# Side-chain substitutions in a nanobody designed against Cmr5

The target is the bacterial CRISPR type III-B/RAMP module-associated protein Cmr5: MKIQHENLAAGGWAKLSLPEQLANIGSEVERALKWQARGNHDYSQKAFFRSLELLSLSLDGQKNGARLKELARLYEALVDYFQGENIFSSSASVWRKYFYAFNWLARK

The starting binder is a 116-residue nanobody (VHH): EVQLVESGGGLVQPGRSLTLSCAASGFSAATNPIGWYRQAPGKQRELVAAIWRVFIDAADSVKGRFTISRDNAKNSIYLQMNSLRPEDTALYYCAASIFDTLFDYWGQGTQVTVSS

Computed backbone of the complex, before any changes:
């Protein structure tokens, strides 16, 4: 598992389209949501941090201003939800809908 | 009722431009992924370009020549096709994935023919 992130950080991540990158980030967010629902905060936090690691790689590679703004807001919203007060009032269903769209864009 | 209605197809010469339109009704193009597919005779249907929020994806074969855009006020998407080639000849479909139904919806298509 962790070796895959290191390999992606070594250049494999930049070869993915942005929708493919966001679909992978969404898989880690889904794992974080599942552990959170089971009351396992340690495993939820680990999956959440993996999602941020991947998102940081996407932020570093993104040059388009509007996409960069959305990725930065996504980062803030994820931190707010998993570590903050949930000021943005996010929900598990909102996260699942958001990340599902990238599966459609990437694989259709 | 969900509907996707394409328009703007036609016969054009190589190197020319054409704009396709897709009017969506029964759902919001701003909040669901939506895009263009094409199918040439004897070939499989392929993604041309798709848009959701600020995110766009397009086939490598059309990057730099085709541009997808969305007009939220008209609930419509467009495909600007520049530098058209005979290989772009196909039936072009508007398609969307709607979260609430988890179902893909397709228009009937508009024909684009690039020929001398």
């Amino acid at each position: 598992m962790k070796i895959q992130h290191e390999n992606l950080a070594a250049g494999g991540w930049a070869k993915l389209s942005l929708p493919e990158q966001l679909a992978n980030i969404g898989s880690e967010v889904e794992r974080a949501l599942k552990w959170q629902a089971r009351g396992n905060h340690d495993y939820s936090q680990k999956a959440f941090f993996r999602s941020l690691e991947l998102l940081s790689l996407s932020l570093d590679g993104q040059k388009n201003g509007a996409r960069l703004k959305e990725l930065a807001r996504l980062y803030e919203a994820l931190v707010d939800y998993f570590q903050g007060e949930n000021i943005f009032s996010s929900s598990a269903s909102v996260w699942r809908k958001y990340f599902y769209a990238f599966n459609w864009l990437a694989r259709k | 009722e969900v509907q996707l209605v394409e328009s703007g197809g036609g016969l054009v010469q190589p190197g020319r431009s054409l704009t396709l339109s897709c009017a969506a009704s029964g759902f919001s193009a701003a909040t669901n992924p939506i895009g263009w597919y094409r199918q040439a005779p004897g070939k499989q249907r392929e993604l041309v370009a798709a848009i959701w929020r600020v995110f766009i994806d397009a086939a490598d074969s059309v990057k730099g020549r085709f541009t997808i855009s969305r007009d939220n006020a008209k609930n419509s998407i467009y495909l600007q096709m520049n530098s058209l080639r005979p290989e772009d000849t196909a039936l072009y479909y508007c398609a969307a994935s709607i979260f609430d139904t988890l179902f893909d919806y397709w228009g009937q298509g508009t024909q684009v023919t690039v020929s001398s």

The site is almost entirely helical. Target residues Y98, Y100, A101, F102, W104 and L105 form an aromatic and aliphatic surface, which adjoins a patch made of L18, P19, L22 and L71 and the charged R67 and E70. In the starting design, the binder's CDR2 spans both areas, while its CDR1, CDR3 and framework residue Y37 gather around target W104.

Numbering is sequential along each chain and follows no antibody scheme. All structures and binding outcomes here come from computational prediction, and none is measured in an assay.

(1) The first mutation is S97N in CDR3, where the serine lies against target W104. In this binder, S97N is predicted to improve binding, and it is carried forward. The asparagine keeps that contact, while binder D104 now rests on the same tryptophan and binder A50 meets target L105. The larger amide may help settle the neighbouring residues around the indole ring.

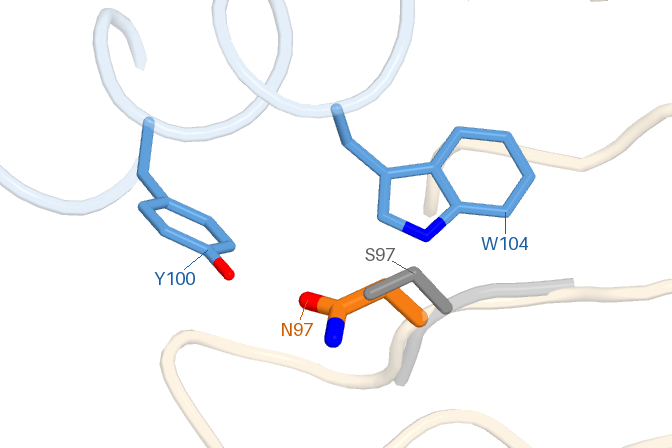
S97N beside target Y100 and W104, with the old side chain in gray, the new one in orange and target residues in blue. The close-ups each come from a single predicted structure, whose polar contacts are dashed; some don't hold up in repeat predictions, and the text doesn't count them.

(2) N97A replaces that asparagine, which touches target W104, with alanine. The expected effect on affinity is detrimental, so N97 stays. Alanine contacts target Y100 and W104, and binder F99 also reaches Y100, but binder D104 no longer packs against the tryptophan. Since serine also lacks this D104 packing, asparagine may be favored for supporting it.

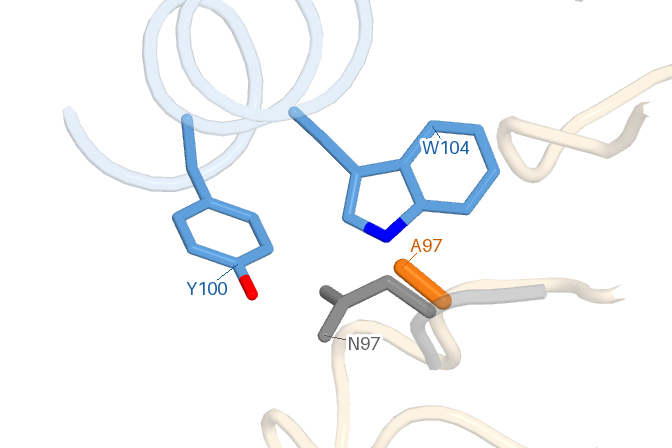
N97A with target Y100 and W104.

(3) I56P alters a CDR2 residue that only grazes target P19 and R67. Per the model, the mutation probably lowers affinity, and it is set aside. Proline lies against R67, and binder W52 gains a hydrogen bond to the backbone of target Y98. These gains do not explain the decline, which may stem from proline's constraint on the backbone.

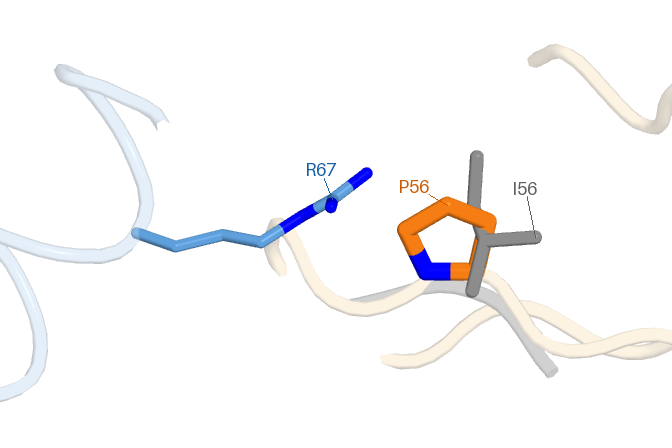
I56P next to target R67.

(4) F55N puts a small amide in place of the CDR2 ring that contacts target L18, L22, R67, E70, L71 and F102. The model indicates a greatly weakened interface and cannot place the variant reliably. A polar side chain is presumably a poor filling for this largely hydrophobic pocket.

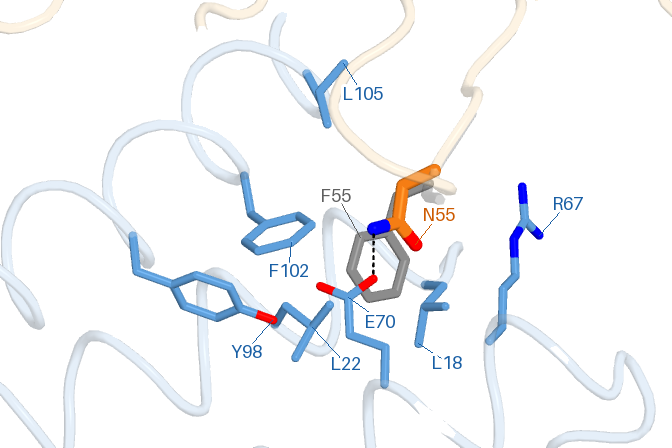
F55N among target L18, L22, R67, E70, Y98, F102 and L105.

(5) P33A removes the CDR1 proline ring that sits on target A101 and W104. In this binder, the change reduces predicted binding. Alanine retains only the W104 contact, and binder D104 loses its packing on that residue. The proline probably supplies both nonpolar surface and a defined loop shape.

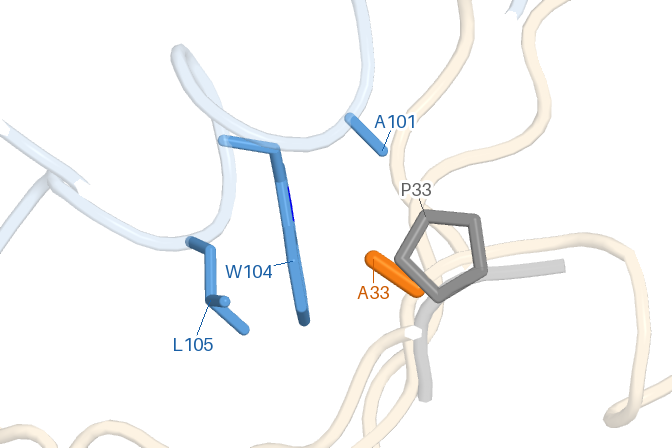
P33A facing target A101, W104 and L105.

(6) P33I exchanges the same proline, on target A101 and W104, for a branched hydrophobic residue. The computed effect on affinity is strongly detrimental. The binder adopts a different pose, with isoleucine against target A101, F102 and L105. Hydrophobicity alone thus seems unable to replace the compact shape of proline.

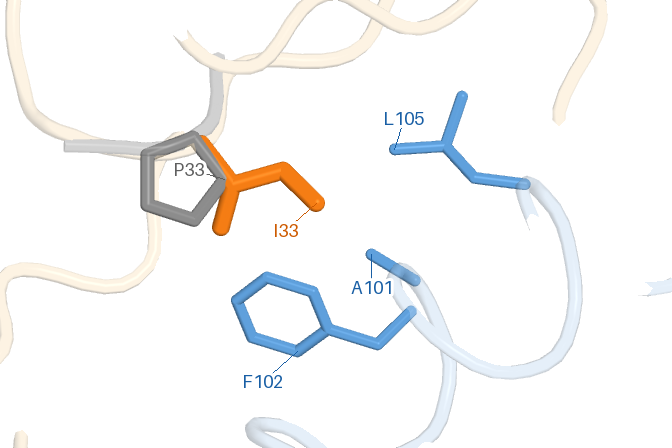
P33I with target A101, F102 and L105, the old binder laid onto the new pose.

(7) T31D introduces a negative charge at a CDR1 position with no persistent target contact. Per the model, affinity probably stays about the same, and the mutation is not adopted. Aspartate likewise finds no lasting partner, which suggests that this position lies outside the interface.

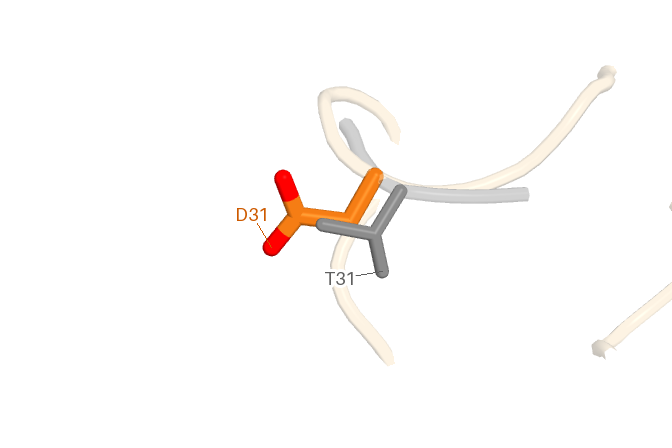
T31D, with no target residue near enough to be drawn.

(8) D104E lengthens a CDR3 aspartate that hydrogen-bonds to and packs against target W104 and forms a salt bridge with target R107. The model reports a much weaker interface, with no dependable binding pose. Because the charge is unchanged, the likely cause is an extra methylene that displaces the carboxylate from its partners.

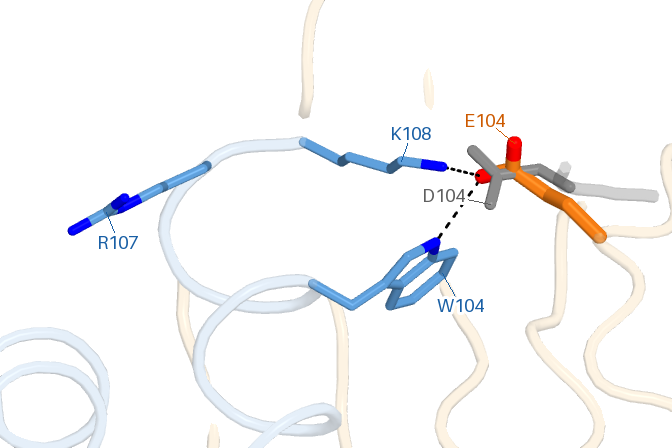
Binder mutation D104E near target W104, R107 and K108.

(9) I34M changes a CDR1 isoleucine in marginal contact with target W104. In this binder, I34M boosts modelled binding, and it joins S97N in the best design so far. Methionine touches W104 just as lightly, so the contacts do not explain the gain. Its flexible, unbranched chain may fit better within the nanobody itself.

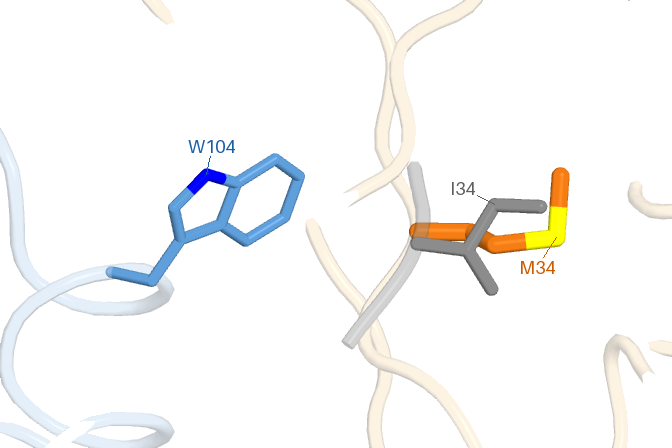
I34M and target W104.

(10) D57W replaces a CDR2 aspartate that hydrogen-bonds to target S17 and rests on target P19. The predicted effect on affinity is severely detrimental. Tryptophan makes the same kinds of contact with both residues, leaving the loss unexplained at that level. Its bulk or the missing negative charge could be responsible.

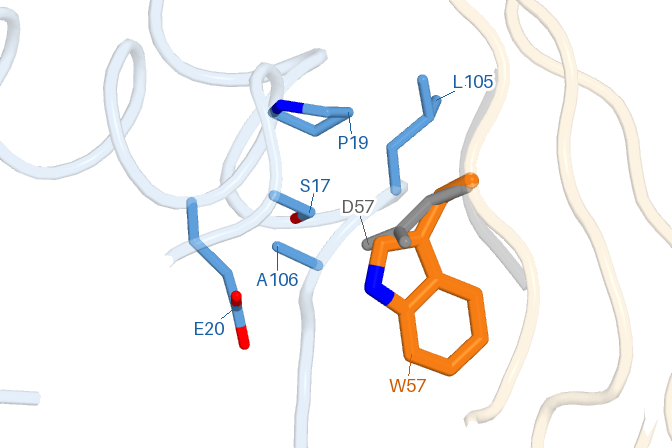
D57W with target S17, P19, E20, L105 and A106.

(11) A95W enlarges a CDR3 alanine whose methyl group meets target W104. Per the model, affinity probably falls sharply. No credible complex emerges, plausibly because the new indole claims space needed by the target's own tryptophan.

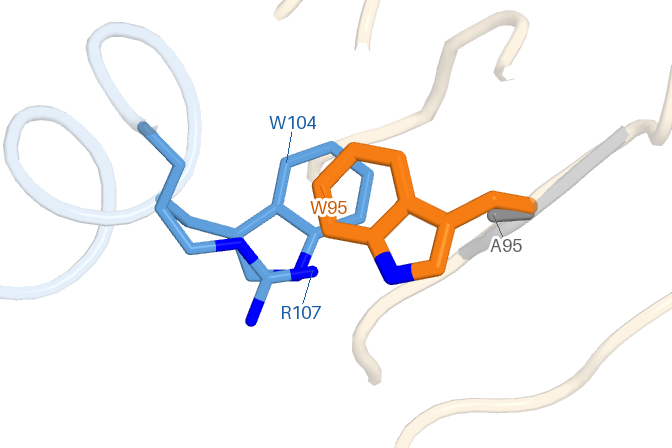
A95W near target W104 and R107, the variant laid onto the earlier design's pose.

(12) D104K reverses the charge of the binder aspartate that engages target W104 and R107. According to the model, this greatly weakens the interface and leaves the pose uncertain. Lysine cannot accept a hydrogen bond as a carboxylate does, and it would be expected to repel the arginine.

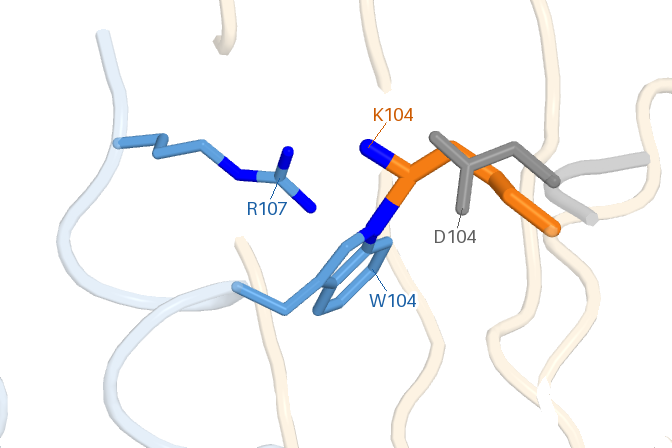
Binder mutation D104K beside target W104 and R107.

(13) A95Y substitutes tyrosine for the alanine lying against target W104. In this binder, predicted binding drops steeply, and the variant has no well-defined placement. With tyrosine and tryptophan behaving alike, the position appears to lack room for an aromatic ring.

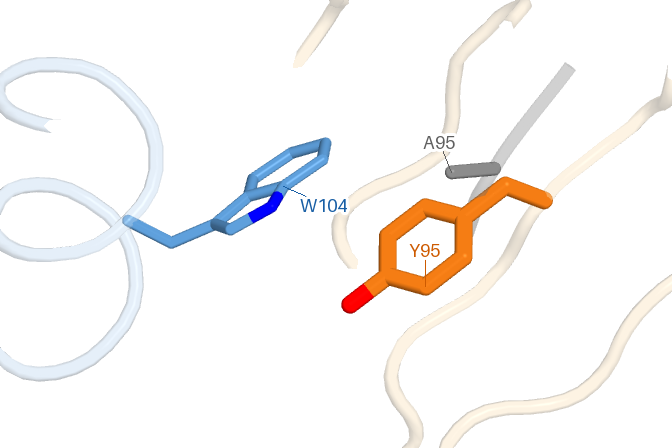
A95Y next to target W104.

(14) P33W places an indole where the proline contacts target A101 and W104. The expected effect on affinity is strongly detrimental, and the model settles on no reliable pose. As with isoleucine, added bulk seems to cost more here than trimming the residue to alanine.

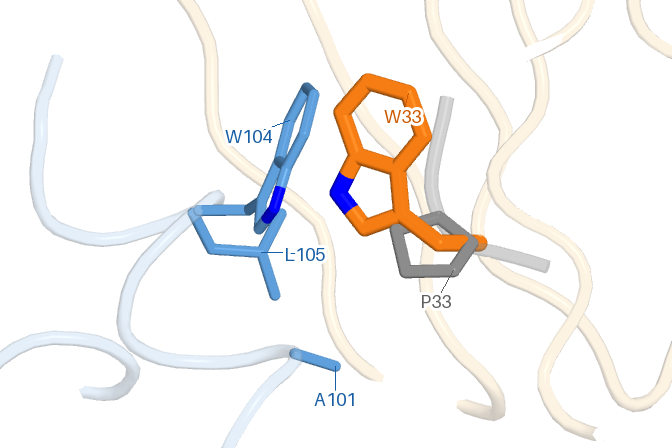
P33W with target A101, W104 and L105.

(15) G35S adds a side chain to a CDR1 glycine that just brushes target W104. Per the model, the mutation probably lowers affinity by a wide margin, and no trustworthy pose remains. Glycine may leave essential room for the tryptophan, or permit a backbone conformation that serine disfavors.

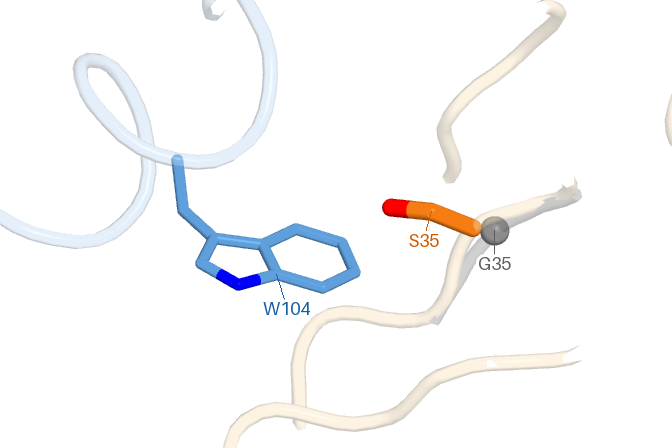
G35S beside target W104, the variant laid onto the earlier design's pose.

(16) F55V shrinks the phenylalanine, which in the best design so far contacts target L18, L22, E70, L71 and F102. The model finds the interface much weakened. Valine touches target L18, P19 and F102, binder R53 gains contact with target Y98, and binder D57 loses its hydrogen bond to target S17. Taken with F55N, this suggests that the pocket requires reach as well as nonpolar character.

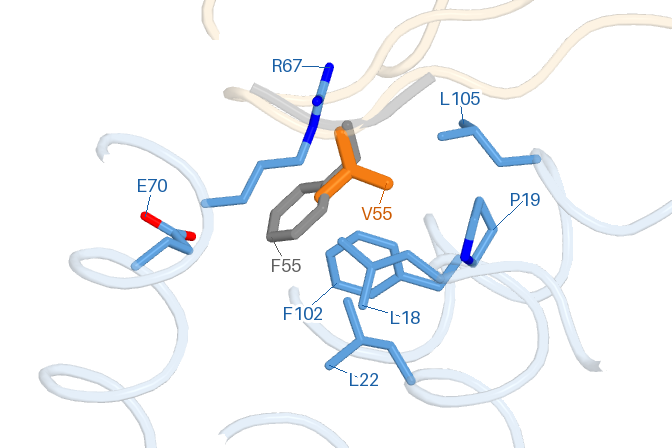
F55V among target L18, P19, L22, R67, E70, F102 and L105.

(17) D104S puts a short, neutral side chain in place of the aspartate paired with target W104 and R107. In this binder, computed binding is greatly reduced, and the pose is unresolved. Serine cannot form the salt bridge. Together with glutamate and lysine, it implies that both the charge and the length of aspartate matter.

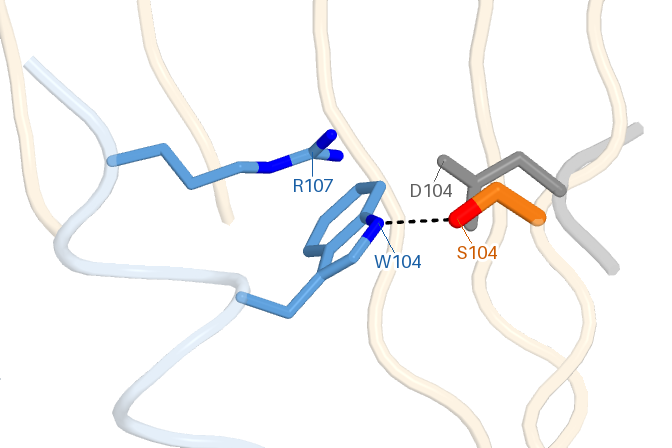
Binder mutation D104S with target W104 and R107.

(18) F99L exchanges a CDR3 phenylalanine resting on target A101 for leucine. The predicted effect on affinity is strongly beneficial, and the mutation is kept. Leucine preserves the A101 contact and binder L102 now lies against target Y100, although binder R53 and D104 lose their packing on target E70 and W104, respectively. The smaller side chain may let CDR3 sit more comfortably along the helix.

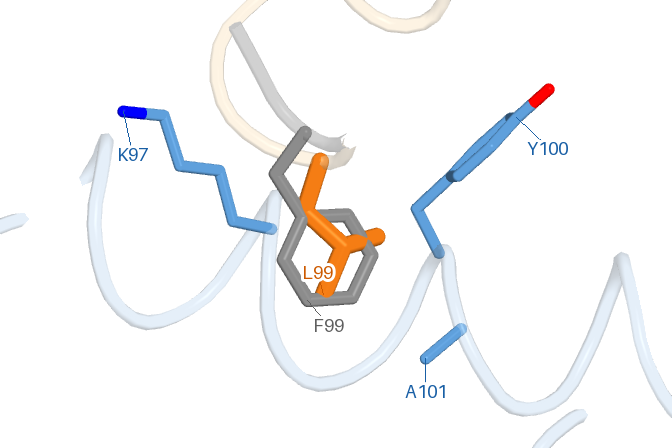
F99L near target K97, Y100 and A101.

(19) P33R introduces a long, positively charged side chain at the proline, which now packs only against target W104. Per the model, affinity probably declines steeply, with no convincing pose. Arginine is likely too large and polar for this spot, in keeping with the other bulky replacements of P33.

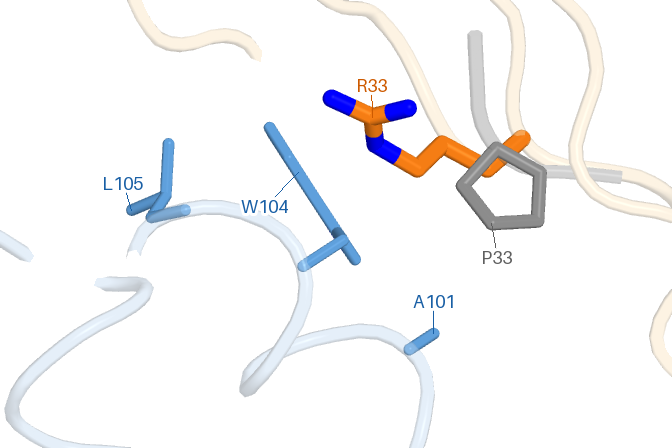
P33R facing target A101, W104 and L105.

The best design overall carries S97N, I34M and F99L. Its interface is modelled with confidence, and it is predicted to bind far better than the starting design.

Its sequence is: EVQLVESGGGLVQPGRSLTLSCAASGFSAATNPMGWYRQAPGKQRELVAAIWRVFIDAADSVKGRFTISRDNAKNSIYLQMNSLRPEDTALYYCAANILDTLFDYWGQGTQVTVSS

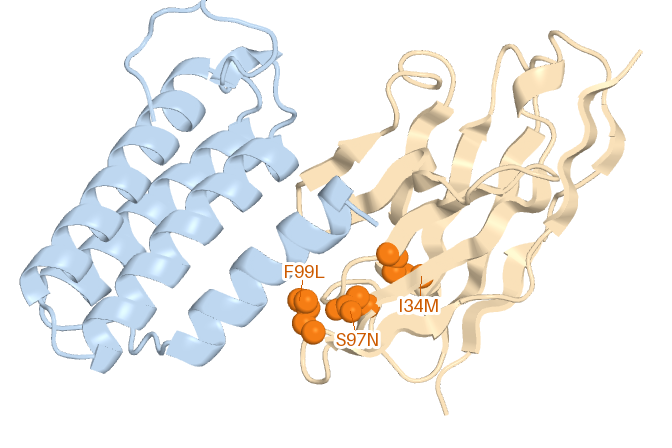
The whole final complex, with the target in pale blue, the binder in pale orange and the side chains that differ from the start as orange spheres.

The predictions favor a binder that surrounds target W104 with compact side chains. Binder P33, A95 and N97 lie against this tryptophan, D104 hydrogen-bonds to it, and G35 appears to leave it room. Asparagine is preferred to serine or alanine at binder position 97, and aspartate at 104 is preferred even to glutamate. Nearby, leucine suits binder position 99 much better than phenylalanine against target A101, while binder L102 contacts target Y100 and binder D100 forms a salt bridge with target K97. Methionine is favored over isoleucine at binder position 34 despite making little contact.

CDR2 carries the rest of the interface. The predictions favor a large hydrophobic ring at binder position 55, in the pocket formed by target L18, L22, L71 and F102, and aspartate over tryptophan at binder position 57, beside target S17 and P19. Binder W52 covers target Y98, A101, F102 and L105, binder R53 pairs with target E70, and binder V54 makes a backbone hydrogen bond to target R67, although no step tests these three positions.

The changes to avoid in the binder, on this modelled evidence, are added bulk at positions 33, 35, 57 and 95, loss of the proline at 33, a proline at 56, a small or polar residue at 55, and a change of length or charge at 104.